# Side-chain replacements in a minibinder against a cyanovirin-N domain protein

The target is a cyanovirin-N domain-containing protein from Agaricomycetes.

Target sequence: MSPNSFLLKLSTLALLTTCTIASPTTAEVQFDEVIPGPGLPTLASLGLTSADLHKPIPRATLATLTEVDPFMRKRWNNECQTWGLTSYINAVACYNYLNSLGSQDCGVDTNIIFCAVGSTYIGGSNVGGIPHTSSACVDVATGALWILNNCNIAGALVQGDAAAYGNGNLVVSIEAY

Starting binder sequence: MTDEQFEEVFEKYKLFMDNGGTYFETKQAFLKEMADNPKYNLTLLEQLIVLRKLFKKIEEDSQ

Modelled complex:
Amino acid sequence: MSPNSFLLKLSTLALLTTCTIASPTTAEVQFDEVIPGPGLPTLASLGLTSADLHKPIPRATLATLTEVDPFMRKRWNNECQTWGLTSYINAVACYNYLNSLGSQDCGVDTNIIFCAVGSTYIGGSNVGGIPHTSSACVDVATGALWILNNCNIAGALVQGDAAAYGNGNLVVSIEAY
Amino acid sequence: MTDEQFEEVFEKYKLFMDNGGTYFETKQAFLKEMADNPKYNLTLLEQLIVLRKLFKKIEEDSQ
Repeated sequence: MSPNSFLLKLSTLALLTTCTIASPTTAEVQFDEVIPGPGLPTLASLGLTSADLHKPIPRATLATLTEVDPFMRKRWNNECQTWGLTSYINAVACYNYLNSLGSQDCGVDTNIIFCAVGSTYIGGSNVGGIPHTSSACVDVATGALWILNNCNIAGALVQGDAAAYGNGNLVVSIEAY
Repeated sequence: MTDEQFEEVFEKYKLFMDNGGTYFETKQAFLKEMADNPKYNLTLLEQLIVLRKLFKKIEEDSQ
């Protein structure tokens, strides 16, 4: 039987049984499932649940971003596009997934979905005029972070695109399904 | 892409979205149309730029 519920456990005595379970104290909150793109590791293989990825981005991480990345500036201008406003919180979950992958290869021939959550996705497009481009998934996540920081509306809705960090051939997008 | 070509494409996808087509479905259909029709002769970079313009115009029409 899955011990995934903290719904009615208000006392610390109940927590002794549930301390090994990574369920939120507001257990009535349902998190949209984080769905990895093709060829990327499953959450299970990483020891993660979708709930683990629905965490806010630390302010220190957001504060390290600049409007212009000196390694990204050449082929693609980052923009807050009208691709369909979508959930900021769901986009953060996809950011957290991609960021957790570190040096994992995030490649694209033409277009790909790297991660989807509900009606939100983080995608990639190859604009280099070459058959294939790739970046470390953490560098894709850095492109998504620029969008999250610069293109959100009151921390609720977001859309836009940005080149992957250090790779102007790979355009990262956050958009509505 | 000529202005006339753009207007034709815009009218088609505006109608599609007015009838319930999503942004994702429209993007996929547009990219497939660009791939299937050599007359447009656009690189993927150019296609994404046109798609940005297309969605911006659709939003303007929709309020």

All structures and binding effects here are model predictions, so experiments might show something different.

## R52K

What is the verdict on R52K: tighter, looser or the same binding?

Result: Much tighter, by prediction, and K52 is carried forward. In the binder's third helix, lysine keeps arginine's salt bridges to target E79 and D161 and its packing against W76. It gives up target Q81 and a hydrogen bond to the N77 backbone, but reaches W83. Binder Y23 gains a hydrogen bond to target E175, and binder K56 meets target W83 as binder K27 and L51 leave it. The shorter cation may let the interface settle differently.

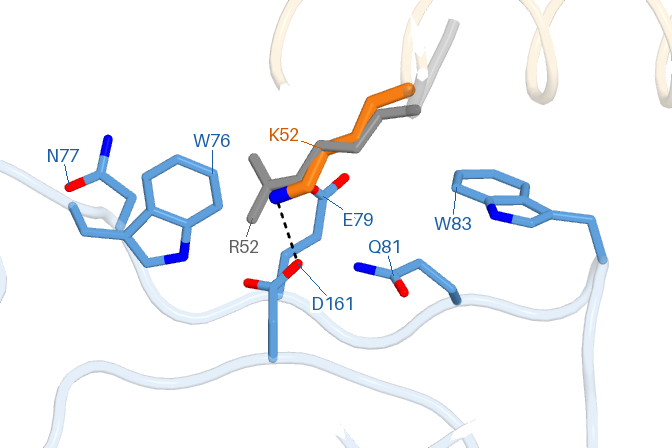
R52K, with the old side chain in gray, the new one in orange, and target W76, N77, E79, Q81, W83 and D161 in blue. Throughout, dashed lines are the polar contacts of just the one model drawn; the discussion ignores those that don't recur across predictions.

## F55M

How would F55M change the interaction with the target?

Result: It is predicted to weaken it greatly. Phenylalanine and methionine at this third-helix position both lie against target W83, so the contacts alone do not explain the loss.

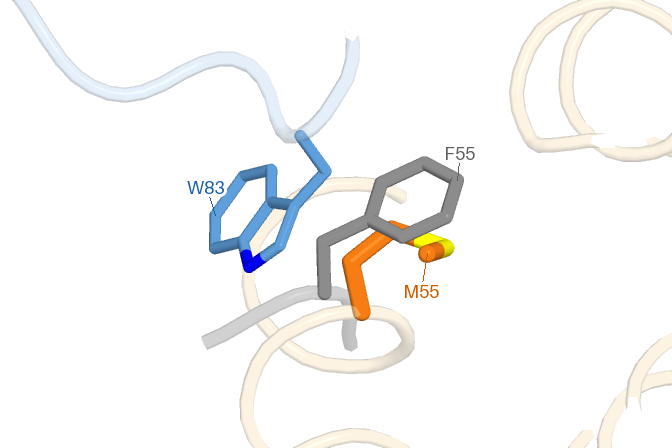
F55M beside target W83.

## F55Y

Does F55Y improve complementarity at the interface?

Result: No, predicted binding worsens sharply. Binder F55 rests on target W83, whereas the tyrosine mutant cannot be placed reliably on the target. The added hydroxyl may lack room or a polar partner.

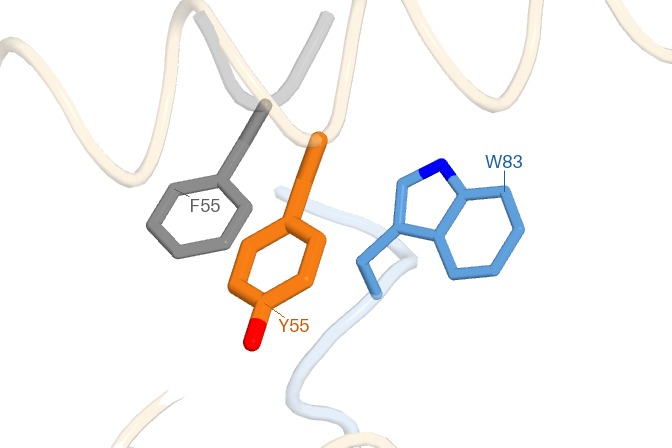
F55Y next to target W83.

## L45F/K52R/F55D

What is L45F/K52R/F55D likely to do to binding?

Result: Likely diminish it severely. No dependable binding arrangement emerges. The replacements enlarge the leucine touching target W76 and V127, restore the less favorable arginine near target E79 and D161, and put a carboxylate where a ring met target W83. Their effects cannot be separated.

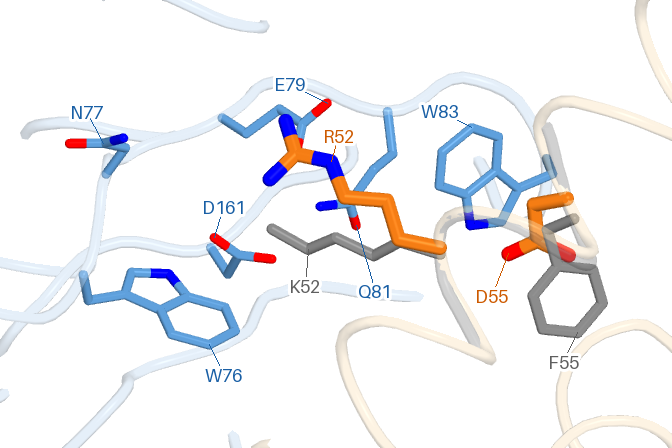
K52R and F55D overlaid on the earlier design's pose, near target W76, E79, W83 and D161.

## K27R/L48V/F55M

Following K27R/L48V/F55M, how does the binder compare with the best design so far?

Result: It is predicted to bind far worse, and its placement is uncertain. Beforehand, binder K27 in the second helix pairs with target E175, and binder L48 in the third touches target W76. A bulkier cation and a shorter aliphatic group could disturb these contacts, though F55M is already costly alone.

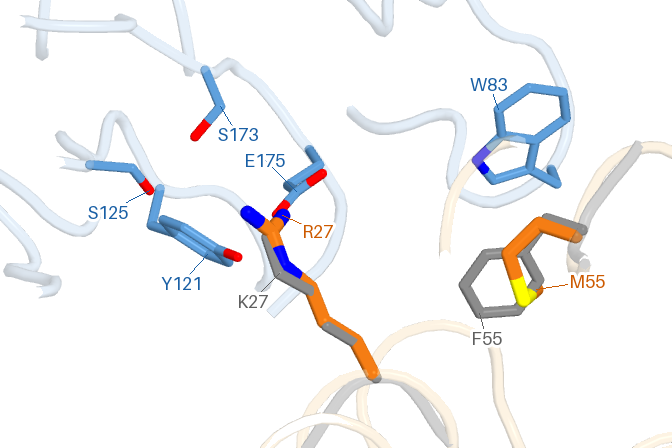
K27R and F55M overlaid on the earlier design's pose, near target W83, Y121 and E175.

## L44I

Is binding tighter, looser or the same with L44I?

Result: Far looser, in the model. Binder L44, in the third helix, leans on the target loop residue T110, and the mutant has no trustworthy docked position. Isoleucine branches closer to the backbone, but the contacts do not reveal why that should cost so much here.

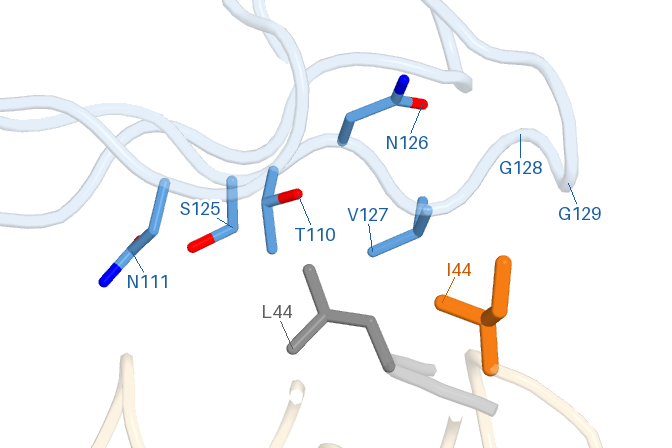
L44I among target T110, N111, N126 and V127.

## L44R/K52I/F55I

How would L44R/K52I/F55I alter the interaction?

Result: It would weaken it greatly, according to the prediction, which leaves the complex unresolved. Isoleucine at binder position 52 cannot form salt bridges with target E79 and D161. The mutant also brings a charge toward target T110 and removes the ring beside W83, so no single replacement can be blamed.

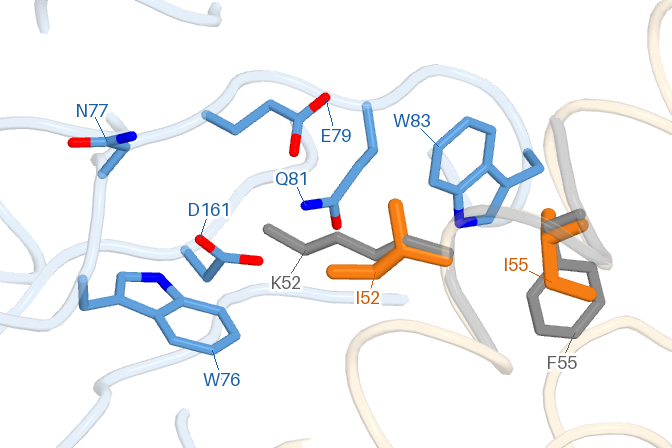
K52I and F55I overlaid on the earlier design's pose, near target W76, E79, W83 and D161.

## L44K/F55M/E59K

Does L44K/F55M/E59K make the surfaces fit better?

Result: No, computed binding is much worse. Binder K44 trades target T110 for packing on N126 and V127 and hydrogen bonds to the D109 and I130 backbones. Binder M55 stays on target W83, joined by binder K59, which lacks glutamate's hydrogen bond to target T82. Binder Y23 shifts its hydrogen bond from target E175 to the W83 backbone. The new contacts apparently fail to repay the losses.

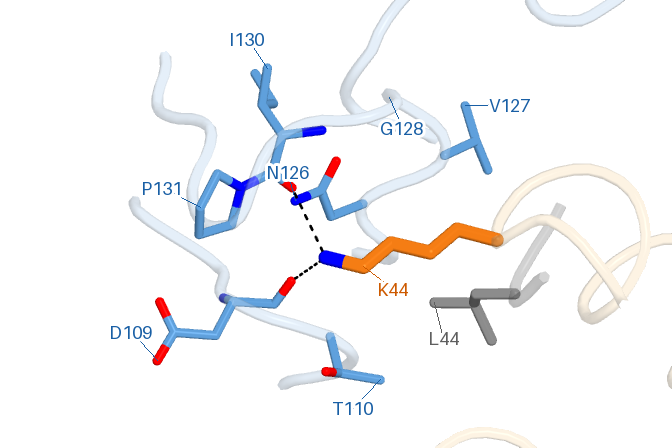
L44K with target D109, T110, N126, V127 and I130.

## T26L/L44I/F55M

What effect is T26L/L44I/F55M likely to have on binding?

Result: It is expected to enhance it greatly, and all three replacements are carried forward. Binder I44 keeps target T110 and adds N126. Binder M55 still meets target W83, whose backbone gains a hydrogen bond with binder E59.

L44I and F55M each fare badly alone, and binder position 26 makes no lasting target contact as threonine or leucine. Leucine favors helices and might steady the second helix, but T26L is not tested alone, so the credit belongs to the combination.

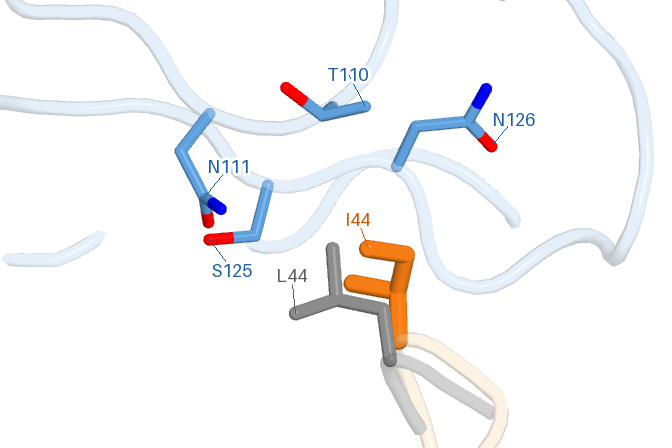
L44I with target T110, N111, S125 and N126.

## F24L

After F24L, how does the binder compare with the best design so far?

Result: Its predicted binding is far poorer, with no reliable placement. Binder F24, in the second helix, sits against target Y121 and Y177. Leucine is hydrophobic too, but probably cannot match a broad ring against these tyrosines.

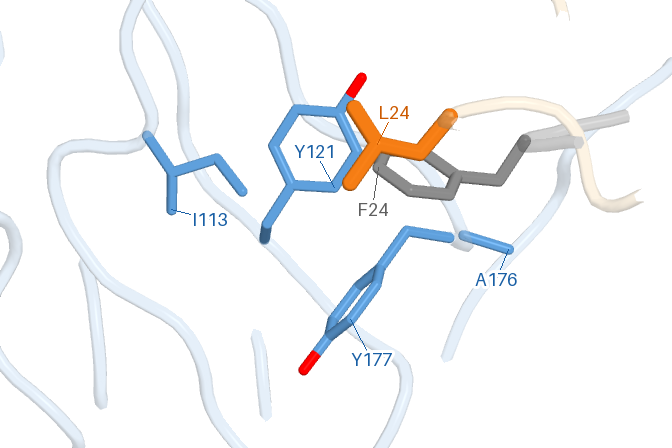
F24L near target I113, Y121, A176 and Y177.

## K52Y

What is the call on K52Y: tighter, looser or unchanged?

Result: Much looser, as modelled, and the bound arrangement is unclear. Binder K52 offers its hydrocarbon stem to target W76 and W83 and its charge to E79 and D161. Tyrosine removes the charge and may crowd the site.

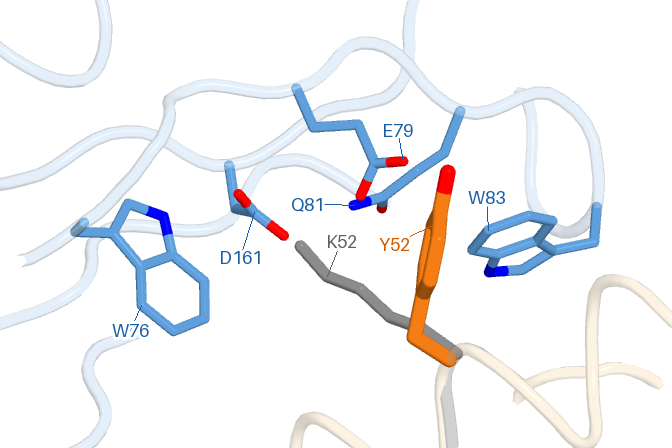
K52Y overlaid on the earlier design's pose, near target W76, E79, W83 and D161.

## Y23N

How would Y23N affect the interaction with the target?

Result: It is expected to weaken it severely, leaving no well-defined complex. From the second helix, binder Y23 covers target W83, G84 and E175 and hydrogen-bonds to E175. Asparagine can form hydrogen bonds, but is probably too small to do both jobs.

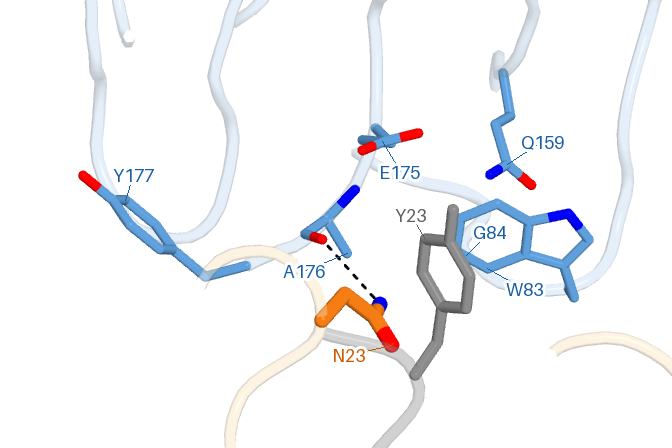
Y23N facing target W83, G84 and E175.

## K52I

Does K52I improve the match between binder and target?

Result: No, predicted binding worsens. Isoleucine still touches target W76 and W83 but loses the salt bridges to E79 and D161. Binder I44 also leaves target N126, and binder E59 loses its hydrogen bond to the target W83 backbone. Packing alone seems a poor substitute for lysine's charge.

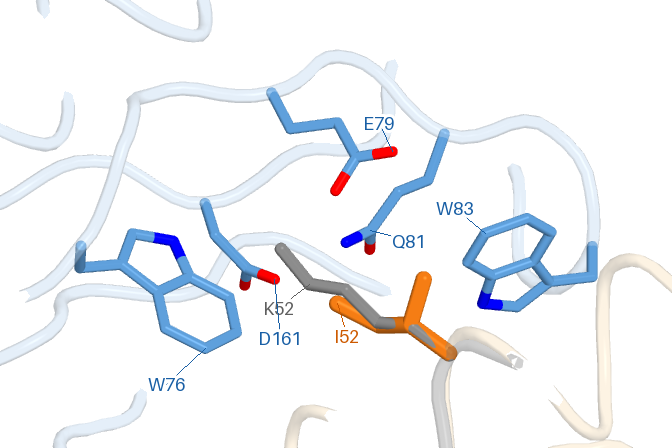
K52I among target W76, E79, W83 and D161.

## Y23R/K52L/M55F

What is Y23R/K52L/M55F likely to do to binding?

Result: Likely reduce it greatly, and the model cannot position the mutant with confidence. It loses the tyrosine that bonds to target E175 and the lysine that pairs with E79 and D161, while phenylalanine replaces the methionine on target W83. Any of these may contribute.

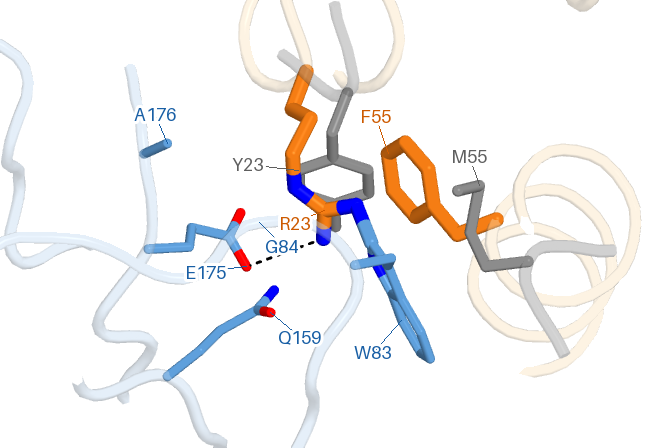
Y23R and M55F with target W83, G84 and E175.

## L31S

With L31S, how does the binder stand against the best design so far?

Result: It is computed to bind far worse, with no settled placement. Binder L31, in the second helix, only grazes target N111, so direct contact explains little. A small polar serine may undermine the binder's own packing.

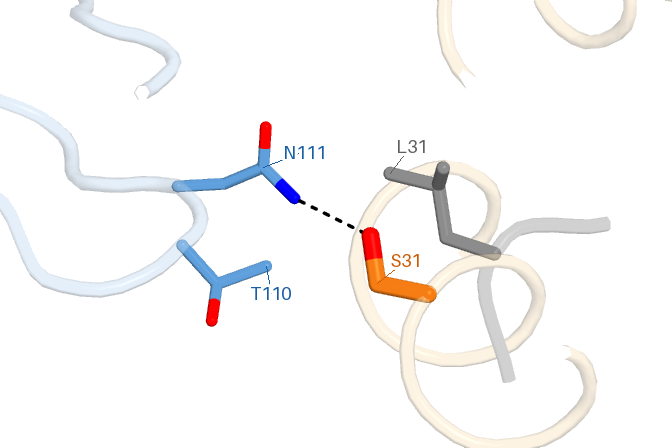
L31S near target T110 and N111.

## L31A

Does L31A give tighter, looser or the same binding?

Result: Far looser, by prediction, and the docking is again doubtful. Alanine is nonpolar and suits helices, yet fares like serine. This suggests that leucine's bulk matters, despite its marginal contact with target N111.

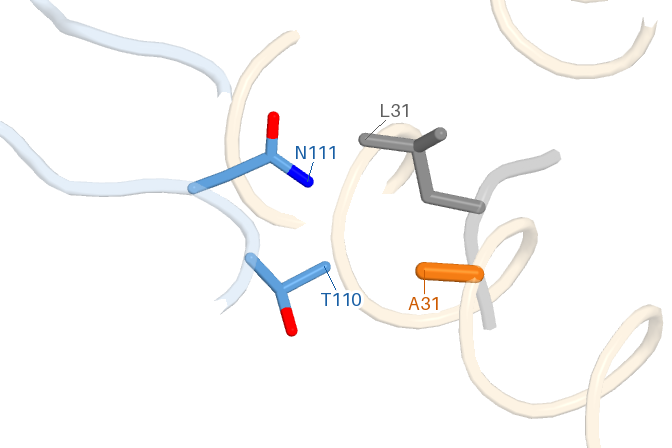
L31A near target T110 and N111.

## M55Y

How would M55Y change the interaction?

Result: It would greatly weaken the modelled interaction. Binder M55 lies against target W83, while the mutant finds no convincing position. As with F55Y, a ring carrying a hydroxyl may be too long or too polar here.

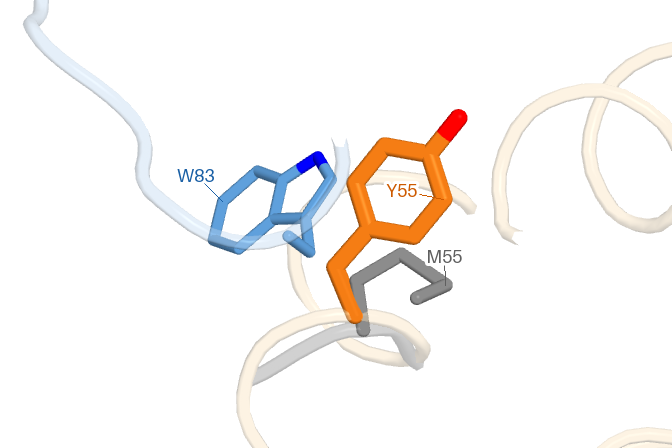
M55Y overlaid on the earlier design's pose, beside target W83.

## L45K

Does L45K improve complementarity with the target?

Result: Yes, predicted binding improves, and K45 is kept. In the third helix, lysine preserves leucine's packing on target W76 and V127 and adds a hydrogen bond to the R75 backbone. Its stem seems to stand in for leucine while its amine finds a polar partner. Binder E59 gains packing on target T82, and binder K52 loses contact with target W76.

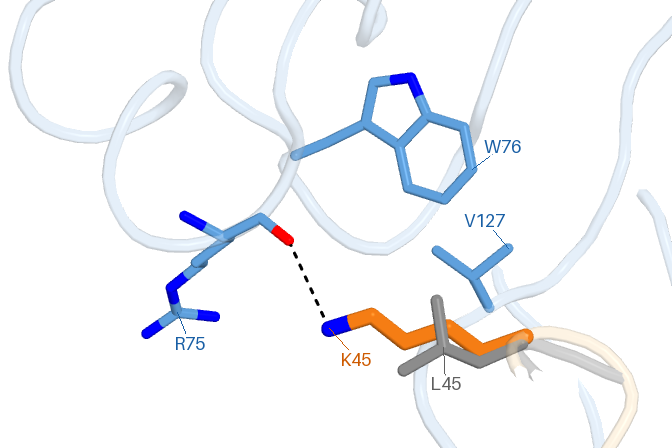
L45K with target R75, W76 and V127.

## T26L/L44I/L45K/R52K/F55M

The best design overall carries these five replacements and is predicted to bind far better than the starting binder.

Final sequence: MTDEQFEEVFEKYKLFMDNGGTYFELKQAFLKEMADNPKYNLTIKEQLIVLKKLMKKIEEDSQ

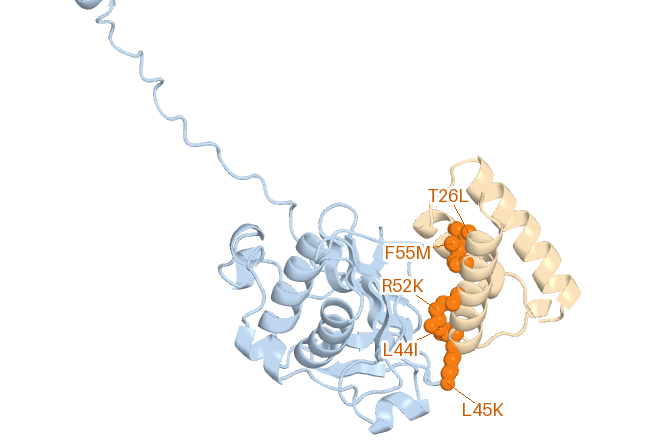
The final complex, with the target in pale blue, the binder in pale orange and the side chains that differ from the start as orange spheres.

## What does this target want from a binder?

The predictions favor a binder that surrounds target W83 and pairs with the nearby acids. On the binder's second helix, that means Y23 to cover target W83 and hydrogen-bond to E175, an aromatic residue at binder position 24 against target Y121 and Y177, and binder K27 opposite target E175. Binder L31 appears to need its bulk despite making little contact.

On the third helix, the predictions favor lysine at 52 for target E79 and D161, and lysine at 45 for target W76, V127 and the R75 backbone. Aliphatic binder residues at 44 and 48 meet target T110 and W76, respectively. Binder M55, K56 and E59 gather around target W83, with the lysine also pairing with target E79 and the glutamate bonding to T82.

The predictions disfavor smaller side chains at binder positions 23, 24 and 31, arginine or the uncharged residues tried at 52, and tyrosine at 55. Binder I44 and M55 are favored only as a set with L26, so a replacement is best judged together with those that accompany it.